The target was flavodoxin from Chondrus crispus.

Target sequence: KIGIFFSTSTGNTTEVADFIGKTLGAKADAPIDVDDVTDPQALKDYDLLFLGAPTWNTGADTERSGTSWDEFLYDKLPEVDMKDLPVAIFGLGDAEGYPDNFCDAIEEIHDCFAKQGAKPVGFSNPDDYDYEESKSVRDGKFLGLPLDMVNDQIPMEKRVAGWVEAVVSETGV

Starting binder: LEERMRRLLQQTIDGLGEDHHLTAVTRQFLDYYVKHKGQPSANINEKDVEKQVEFLERMKARALQ

Predicted complex (target, then binder):
């Protein structure tokens, strides 16, 4: 069983989360806005999590999404032992407007979940978009799936569907 | 919502300073909203924007405690 948890500022992250749910069909529960999660232990009900957030490109070390993830990651997530639960992270950014902080929230979510024992999966090619720098690149890989729906350089649906299929294959879920 | 966001930005500047990361997030969010709100292709959901403003108001209040 697959869970989808997201936060959004203007609705674009919701649109991606909904598409992931549609692609997964019966394998996934309906996407849940992380702001609506009252009991963080609910995240352990799944065999695989998709986690999604935008980045507000401040260059900050923490609270990079500027959304309810900023509360969840530090107030609720520490209560949860995520031991070996696979997590795949997608994030929205603006490669042309903010090329030095592209999708930086992905790394913050990656590190916070890994600290709780989660197993990050779904790394992607860091060269798909033309940006200058991202904190979410480590050892030659993006720590999740970056998406730029502002500049529309890569069609979202095909990119996301391929990634979802790769993550399901990677985890065997 | 624009007037509410402008008021929030000024309150955040006054309470936390120009360089605080919540000030930066609030400024960027306001700028994005103003730039794109009249563009059908931007797909801005006004209910999501309102929920986001409430979040930023909550975070400002928390930072001032």
């Amino acid at each position: 069983k697959i869970g989808i948890f997201f936060s959004t500022s203007t609705g674009n992250t919701t649109e991606v989360a909904d598409f992931i749910g549609k692609t997964l069909g019966a394998k996934a529960d309906a996407p849940i806005d992380v702001d609506d999660v009252t009991d963080p232990q609910a995240l352990k009900d799944y065999d695989l999590l998709f986690l999604g957030a935008p980045t507000w490109n401040t260059g900050a070390d923490t609270e990079r999404s500027g959304t309810s993830w900023d509360e969840f990651l530090y107030d609720k997530l520490p209560e949860v032992d995520m031991k070996d639960l696979p997590v795949a992270i997608f994030g929205l950014g603006d490669a042309e407007g903010y090329p030095d902080n592209f999708c930086d929230a992905i790394e913050e979510i990656h590190d916070c979940f890994a600290k709780q024992g989660a197993k990050p999966v779904g790394f992607s090619n860091p060269d798909d978009y033309d940006y200058e720098e991202s904190k979410s690149v480590r050892d030659g890989k993006f720590l999740g799936l970056p998406l730029d729906m502002v500049n529309d350089q890569i069609p979202m649906e095909k990119r996301v569907a391929g990634w979802v299929e790769a993550v399901v294959s990677e985890t065997g879920v | 919502l624009e007037e509410r966001m402008r008021r929030l930005l000024q309150q955040t500047i006054d309470g936390l300073g120009e360089d605080h990361h919540l000030t930066a997030v609030t400024r960027q969010f306001l700028d994005y909203y103003v730039k794109h709100k009249g563009q059908p292709s931007a797909n801005i959901n006004e209910k999501d924007v309102e929920k986001q403003v409430e979040f930023l108001e909550r975070m400002k209040a928390r930072a001032l405690q």

All the structures and outcomes here were computed, with each design judged at its predicted interface; none was measured.

## Trial 1: Positions 51 and 62

We begin with K51->Q and R62->F in the binder's third helix. K51 had formed salt bridges with the target's D33 and D36, and R62 with its D75. The pair was predicted to destabilize the complex. The variant could not be placed reliably, but removing positive charge opposite an acidic surface was a plausible cause.

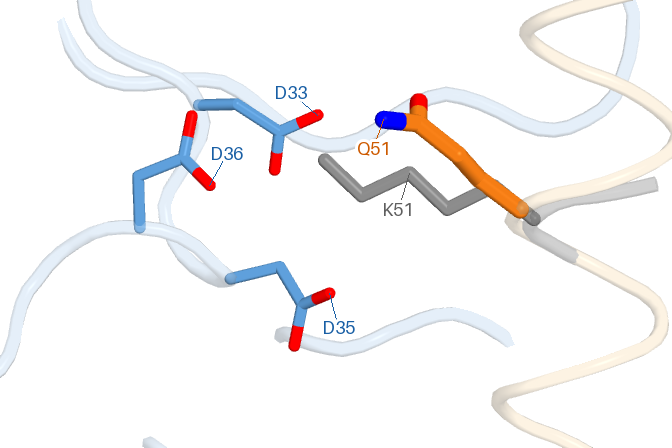
K51->Q near target D33, D35 and D36, with the old side chain gray, the new one orange and target residues blue. These views use one predicted model apiece and draw its polar contacts as dashes; a bond that most other predictions lack is treated as absent in the text.

## Trial 2: Positions 52, 58 and 62

The same helix received Q52->M, R58->V and R62->Y. Q52 had hydrogen-bonded to the backbone of target G66, while the arginines had paired with target D35, E71 and D75. Affinity was expected to fall sharply. The binding geometry was uncertain, though the new side chains could not have formed those salt bridges.

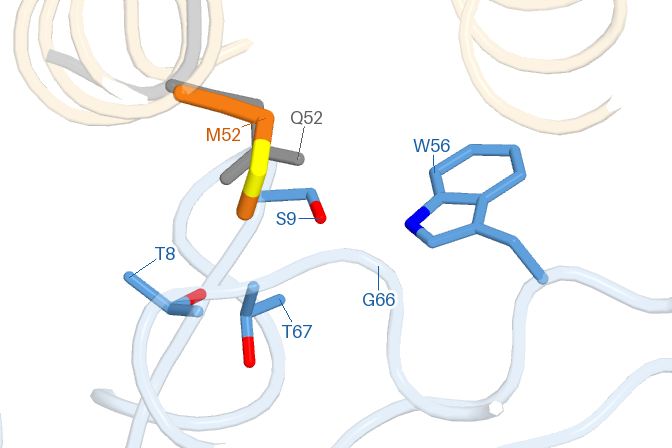
Q52->M, overlaid on the parent's pose, with target S9, W56 and G66.

## Trial 3: Positions 21, 32 and 56

Next came H21->F, Y32->W and L56->Q. In helix 2, H21 had hydrogen-bonded to target E63, and Y32 had rested against target T10 and W56. The binder's L56, in helix 3, had only grazed target G66. The combination was computed to be unfavorable. With no dependable placement, the cause stayed unresolved.

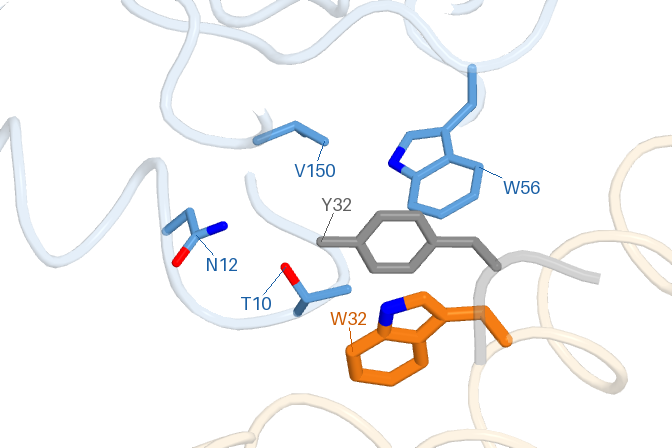
Y32->W beside target T10, W56 and V150.

## Trial 4: Position 52

Q52->D stood alone, replacing the amide that lay against target S9 and bonded to the G66 backbone. It was predicted to reduce affinity. No trustworthy arrangement emerged, but aspartate lacks the amide's hydrogen-bond donor and probably also suffered from carrying negative charge toward an acidic target.

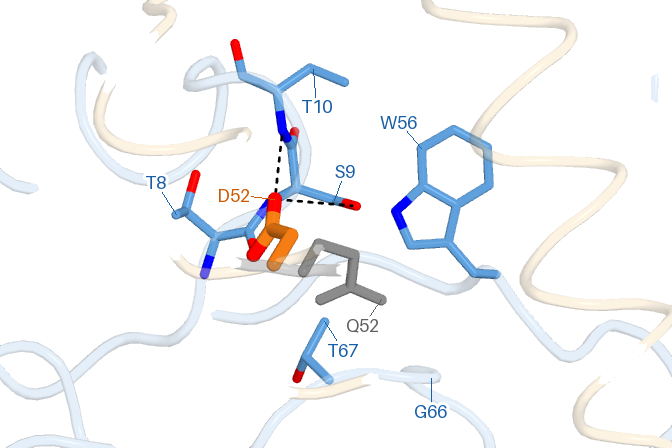
Q52->D among target S9, G66 and T67.

## Trial 5: Position 44

I44->Q changed a residue in the binder's loop before helix 3, where isoleucine had just brushed target T10. The prediction was a less stable complex. The variant's position was uncertain, and so marginal an original contact did not explain the loss.

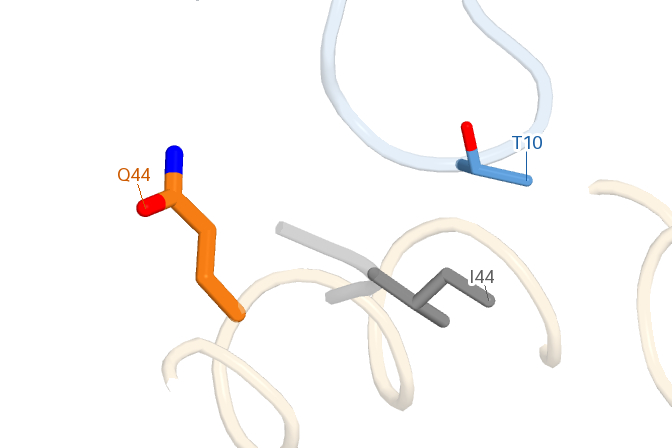
I44->Q, superimposed on the parent's pose, near target T10.

## Trial 6: Position 28

Q28->N shortened a helix 2 side chain that had leaned on target W56 and Y98. This was expected to enhance affinity, and the variant became the parent. N28 hydrogen-bonded to Y98 and to the W56 backbone, suggesting that the shorter side chain held its amide at a better distance. Elsewhere, binder V25 reached target G66, and Q52 bonded to target S9.

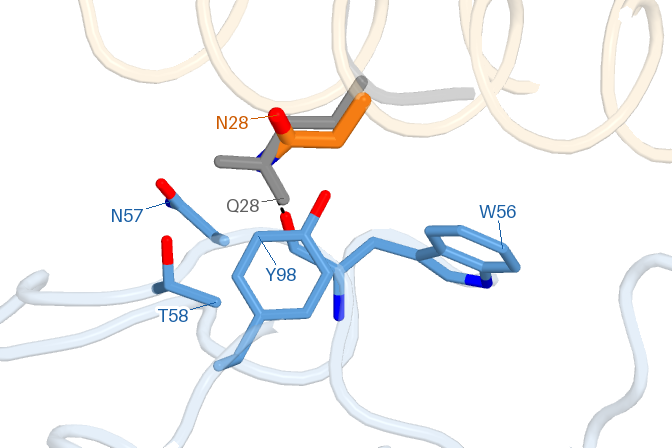
Q28->N with target W56, N57 and Y98.

## Trial 7: Positions 28, 43 and 44

N28->M was combined with N43->L and I44->Q in the loop. N28 had bonded to target W56 and Y98, while both loop residues had skimmed target T10. Together they were predicted to destabilize the complex greatly. M28 still touched the aromatic residues, but without hydrogen bonds. L43 met T10 and Q44 bonded to target T10, N12 and E15, gains that apparently could not offset the losses at position 28 and elsewhere.

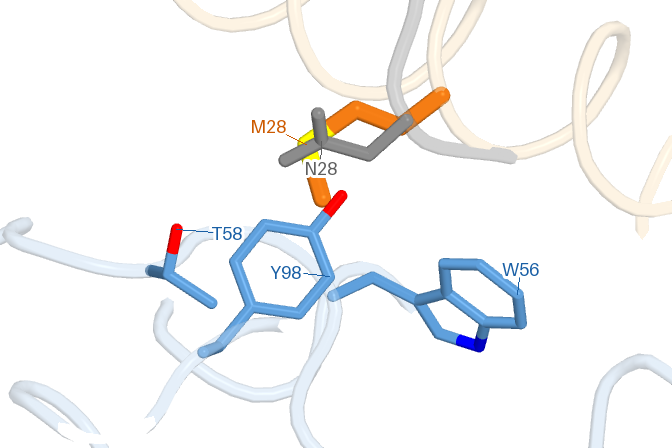
N28->M with target W56, T58 and Y98.

## Trial 8: Positions 25 and 48

Consider V25->E in helix 2 with D48->S in helix 3. V25 had nestled against target W56, N57 and G66, and D48 against target T8, T10 and G11. The computed effect was strongly unfavorable. The binder had no convincing placement; burying a carboxylate beside tryptophan may have been costly, but the serine could also have been responsible.

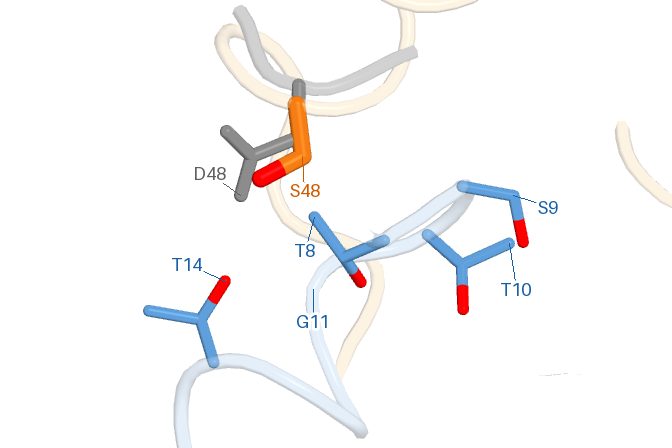
D48->S beside target T8, T10, G11 and T14.

## Trial 9: Positions 21, 52 and 59

This trial joined H21->K, Q52->N and M59->R. H21 had bonded to target E63, Q52 to target S9 and G66, and M59 had lain against target E71. The set was predicted to stabilize the complex and was carried forward. K21 formed a salt bridge with E63, R59 bridged E63 and E71, and N52 preserved the glutamine's hydrogen bonds. Better charge complementarity was the likely reason, although no substitution was tested separately.

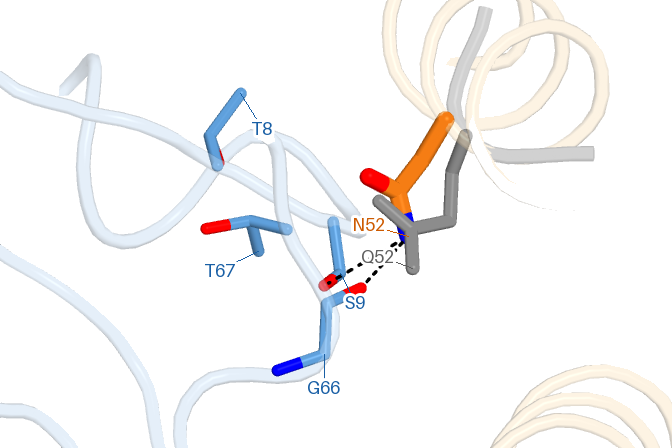
Q52->N among target S9, G66 and T67.

## Trial 10: Positions 21 and 56

K21->R altered a salt-bridge partner of target E63, and L56->V a binder residue at the fringe of target G66. A large drop in affinity was expected. R21 kept the salt bridge, V56 made no lasting contact, and binder R59 lost target E71. These modest shifts did not account well for the size of the drop.

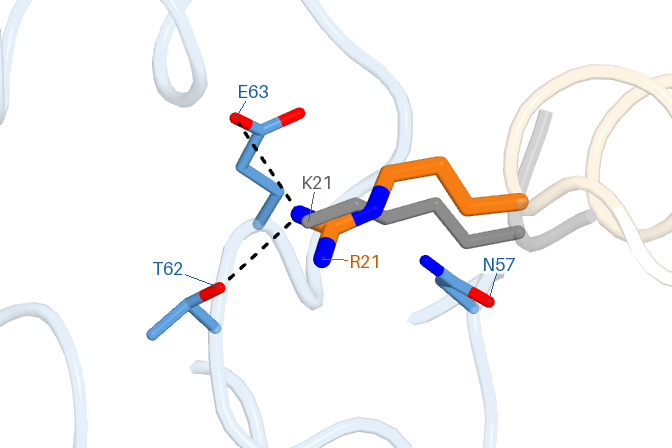
K21->R near target N57, T62 and E63.

## Trial 11: Positions 29 and 59

F29->Y came with R59->S. F29, in helix 2, had sat against target S9 and W56, and R59 had paired with target E63 and E71. Computed stability declined. Y29 added a hydrogen bond to the S9 backbone, but binder V49 lost its own, and S59 no longer engaged the target. The missing salt bridges probably contributed.

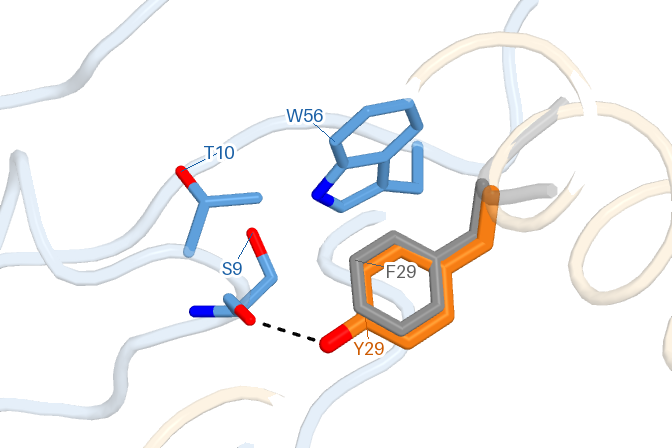
F29->Y with target S9, T10 and W56.

## Trial 12: Positions 32 and 59

Y32->W was paired with R59->H. Y32 had touched target T10, W56 and V150, while R59 had reached target E63 and E71. These changes were expected to reduce affinity. W32 lost V150, and H59 managed only a hydrogen bond to E63. Shorter and mostly neutral, histidine was plausibly a poor stand-in for arginine, though the tryptophan may have shared the blame.

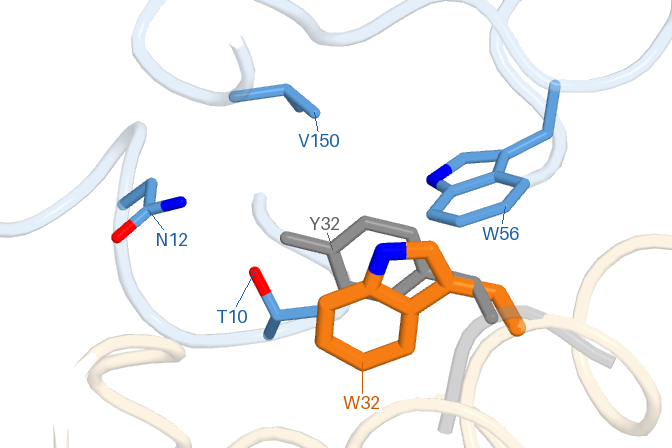
Y32->W near target T10, N12, W56 and V150.

## Trial 13: Positions 29 and 49

Now take F29->Q and V49->M. F29 had contacted target S9 and W56; V49, in helix 3, had touched target T10 and made a backbone hydrogen bond with S9. The pair was computed to be favorable and entered the parent. Q29 bonded to S9 while staying against W56, and M49 retained the valine's contacts. Binder N43 and D48 gained hydrogen bonds to target N12 and T14. A better polar fit along this stretch seemed to outweigh salt bridges lost by binder K21 and R62.

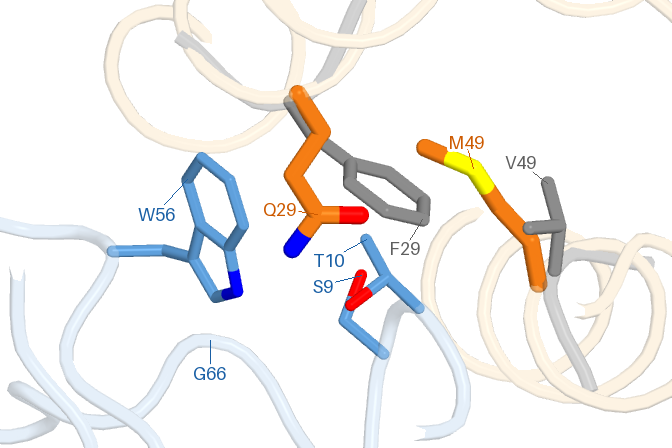
F29->Q and V49->M around target S9, T10 and W56.

## Trial 14: Positions 12 and 37

T12->L, in the binder's first helix, accompanied K37->A, in a loop. Neither original residue had consistently touched the target. Predicted affinity rose, and both substitutions were kept. The new residues also stayed off the interface, although binder M49 gained contact with target S9 and R62 recovered its bridge to target D75. Any benefit was presumably indirect, perhaps through the binder's fold.

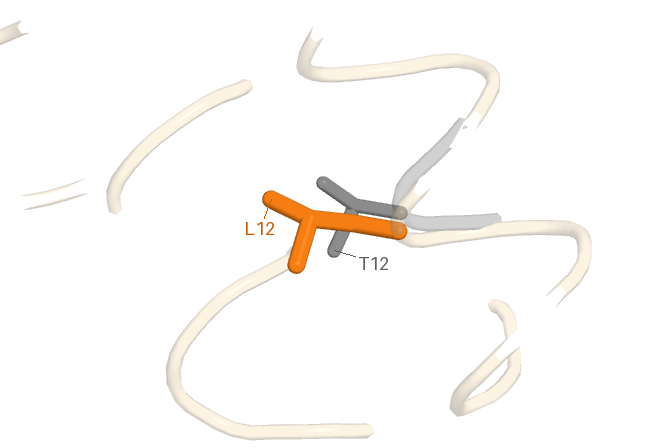
T12->L, with no target residue close enough to draw.

## Trial 15: Positions 45, 52 and 55

Here the substitutions were N45->Q, N52->T and F55->H. The binder's loop residue N45 had bonded backbone to backbone with target T10, N52 had bonded to target G66, and F55 had covered target T67, S68 and E71. The complex was predicted to be much less stable. Its geometry was unreliable, but losing both the amide at 52 and the hydrophobic ring at 55 offered a possible explanation.

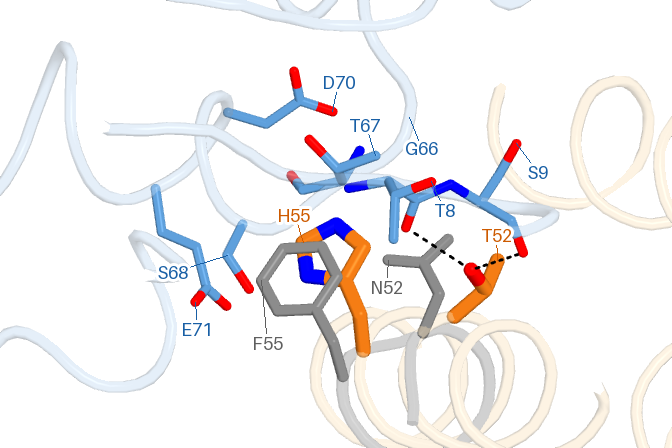
F55->H and N52->T near target S9, G66, S68 and E71.

## Trial 16: Positions 29, 49 and 52

Q29->F, M49->V and N52->Q restored starting residues. Q29 had hydrogen-bonded to target S9 and G66, M49 had lain against target S9 and T10, and N52 had touched target S9 and T67 while bonding to G66. The reversal was expected to reduce affinity substantially. F29 lacked the glutamine's hydrogen bonds, V49 lost its packing against S9, Q52 missed T67, and binder D48 let go of target T14. Binder R58 and R59 regained salt bridges to target E71, so the close fit around the loops appeared to matter more.

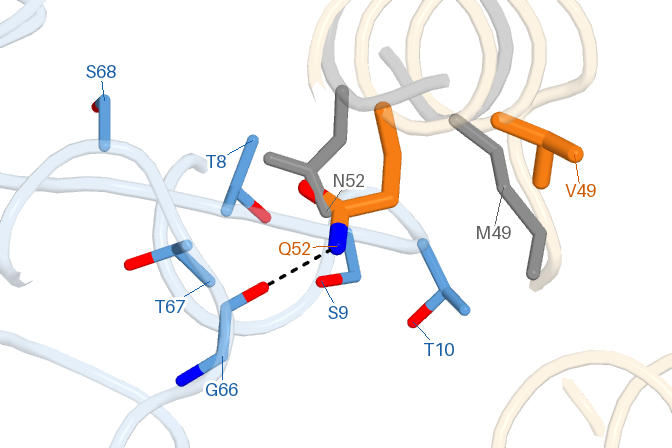
N52->Q and M49->V among target S9, T10, G66 and T67.

## What the predictions favored

The best design came from trial 14 and was computed to be far more favorable than the start, with a confidently predicted interface. It carried T12->L, H21->K, Q28->N, F29->Q, K37->A, V49->M, Q52->N and M59->R.

Final binder: LEERMRRLLQQLIDGLGEDHKLTAVTRNQLDYYVKHAGQPSANINEKDMEKNVEFLERRKARALQ

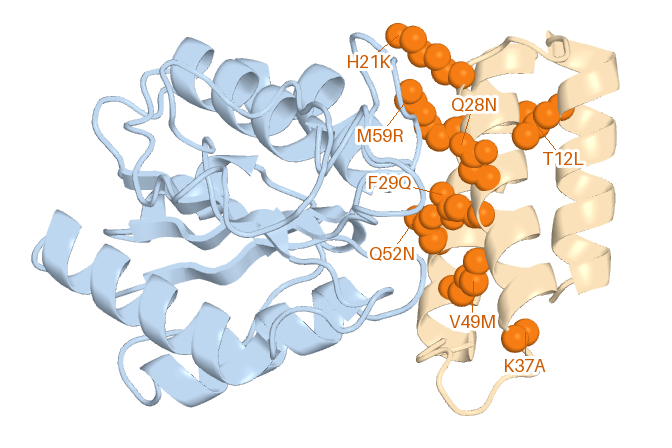
The final complex, with the target pale blue, the binder pale orange and side chains that differ from the start as orange spheres.

So what did this target want? At the center, the predictions favored binder amides at N28, Q29 and N52, hydrogen-bonding to target S9 and the backbones of W56 and G66. Only N28 had its benefit shown in isolation. Around these, binder V25 and Y32 supplied nonpolar surface against target W56, M49 against S9 and T10, and F55 against T67, S68 and E71. The binder's N45 backbone and D48 held the target stretch from T8 to T14.

Along the acidic edge, the predictions favored long, positive binder side chains: K51 facing target D33 and D36, R58 facing D35, K21 and R59 facing E63, and R62 facing E71 and D75.

They argued against aspartate at binder position 52 and glutamine at 44. On evidence from combined substitutions, they also discouraged neutralizing the basic residues, putting a charge at 25 or tryptophan at 32, and trading the central amides for hydrophobic side chains.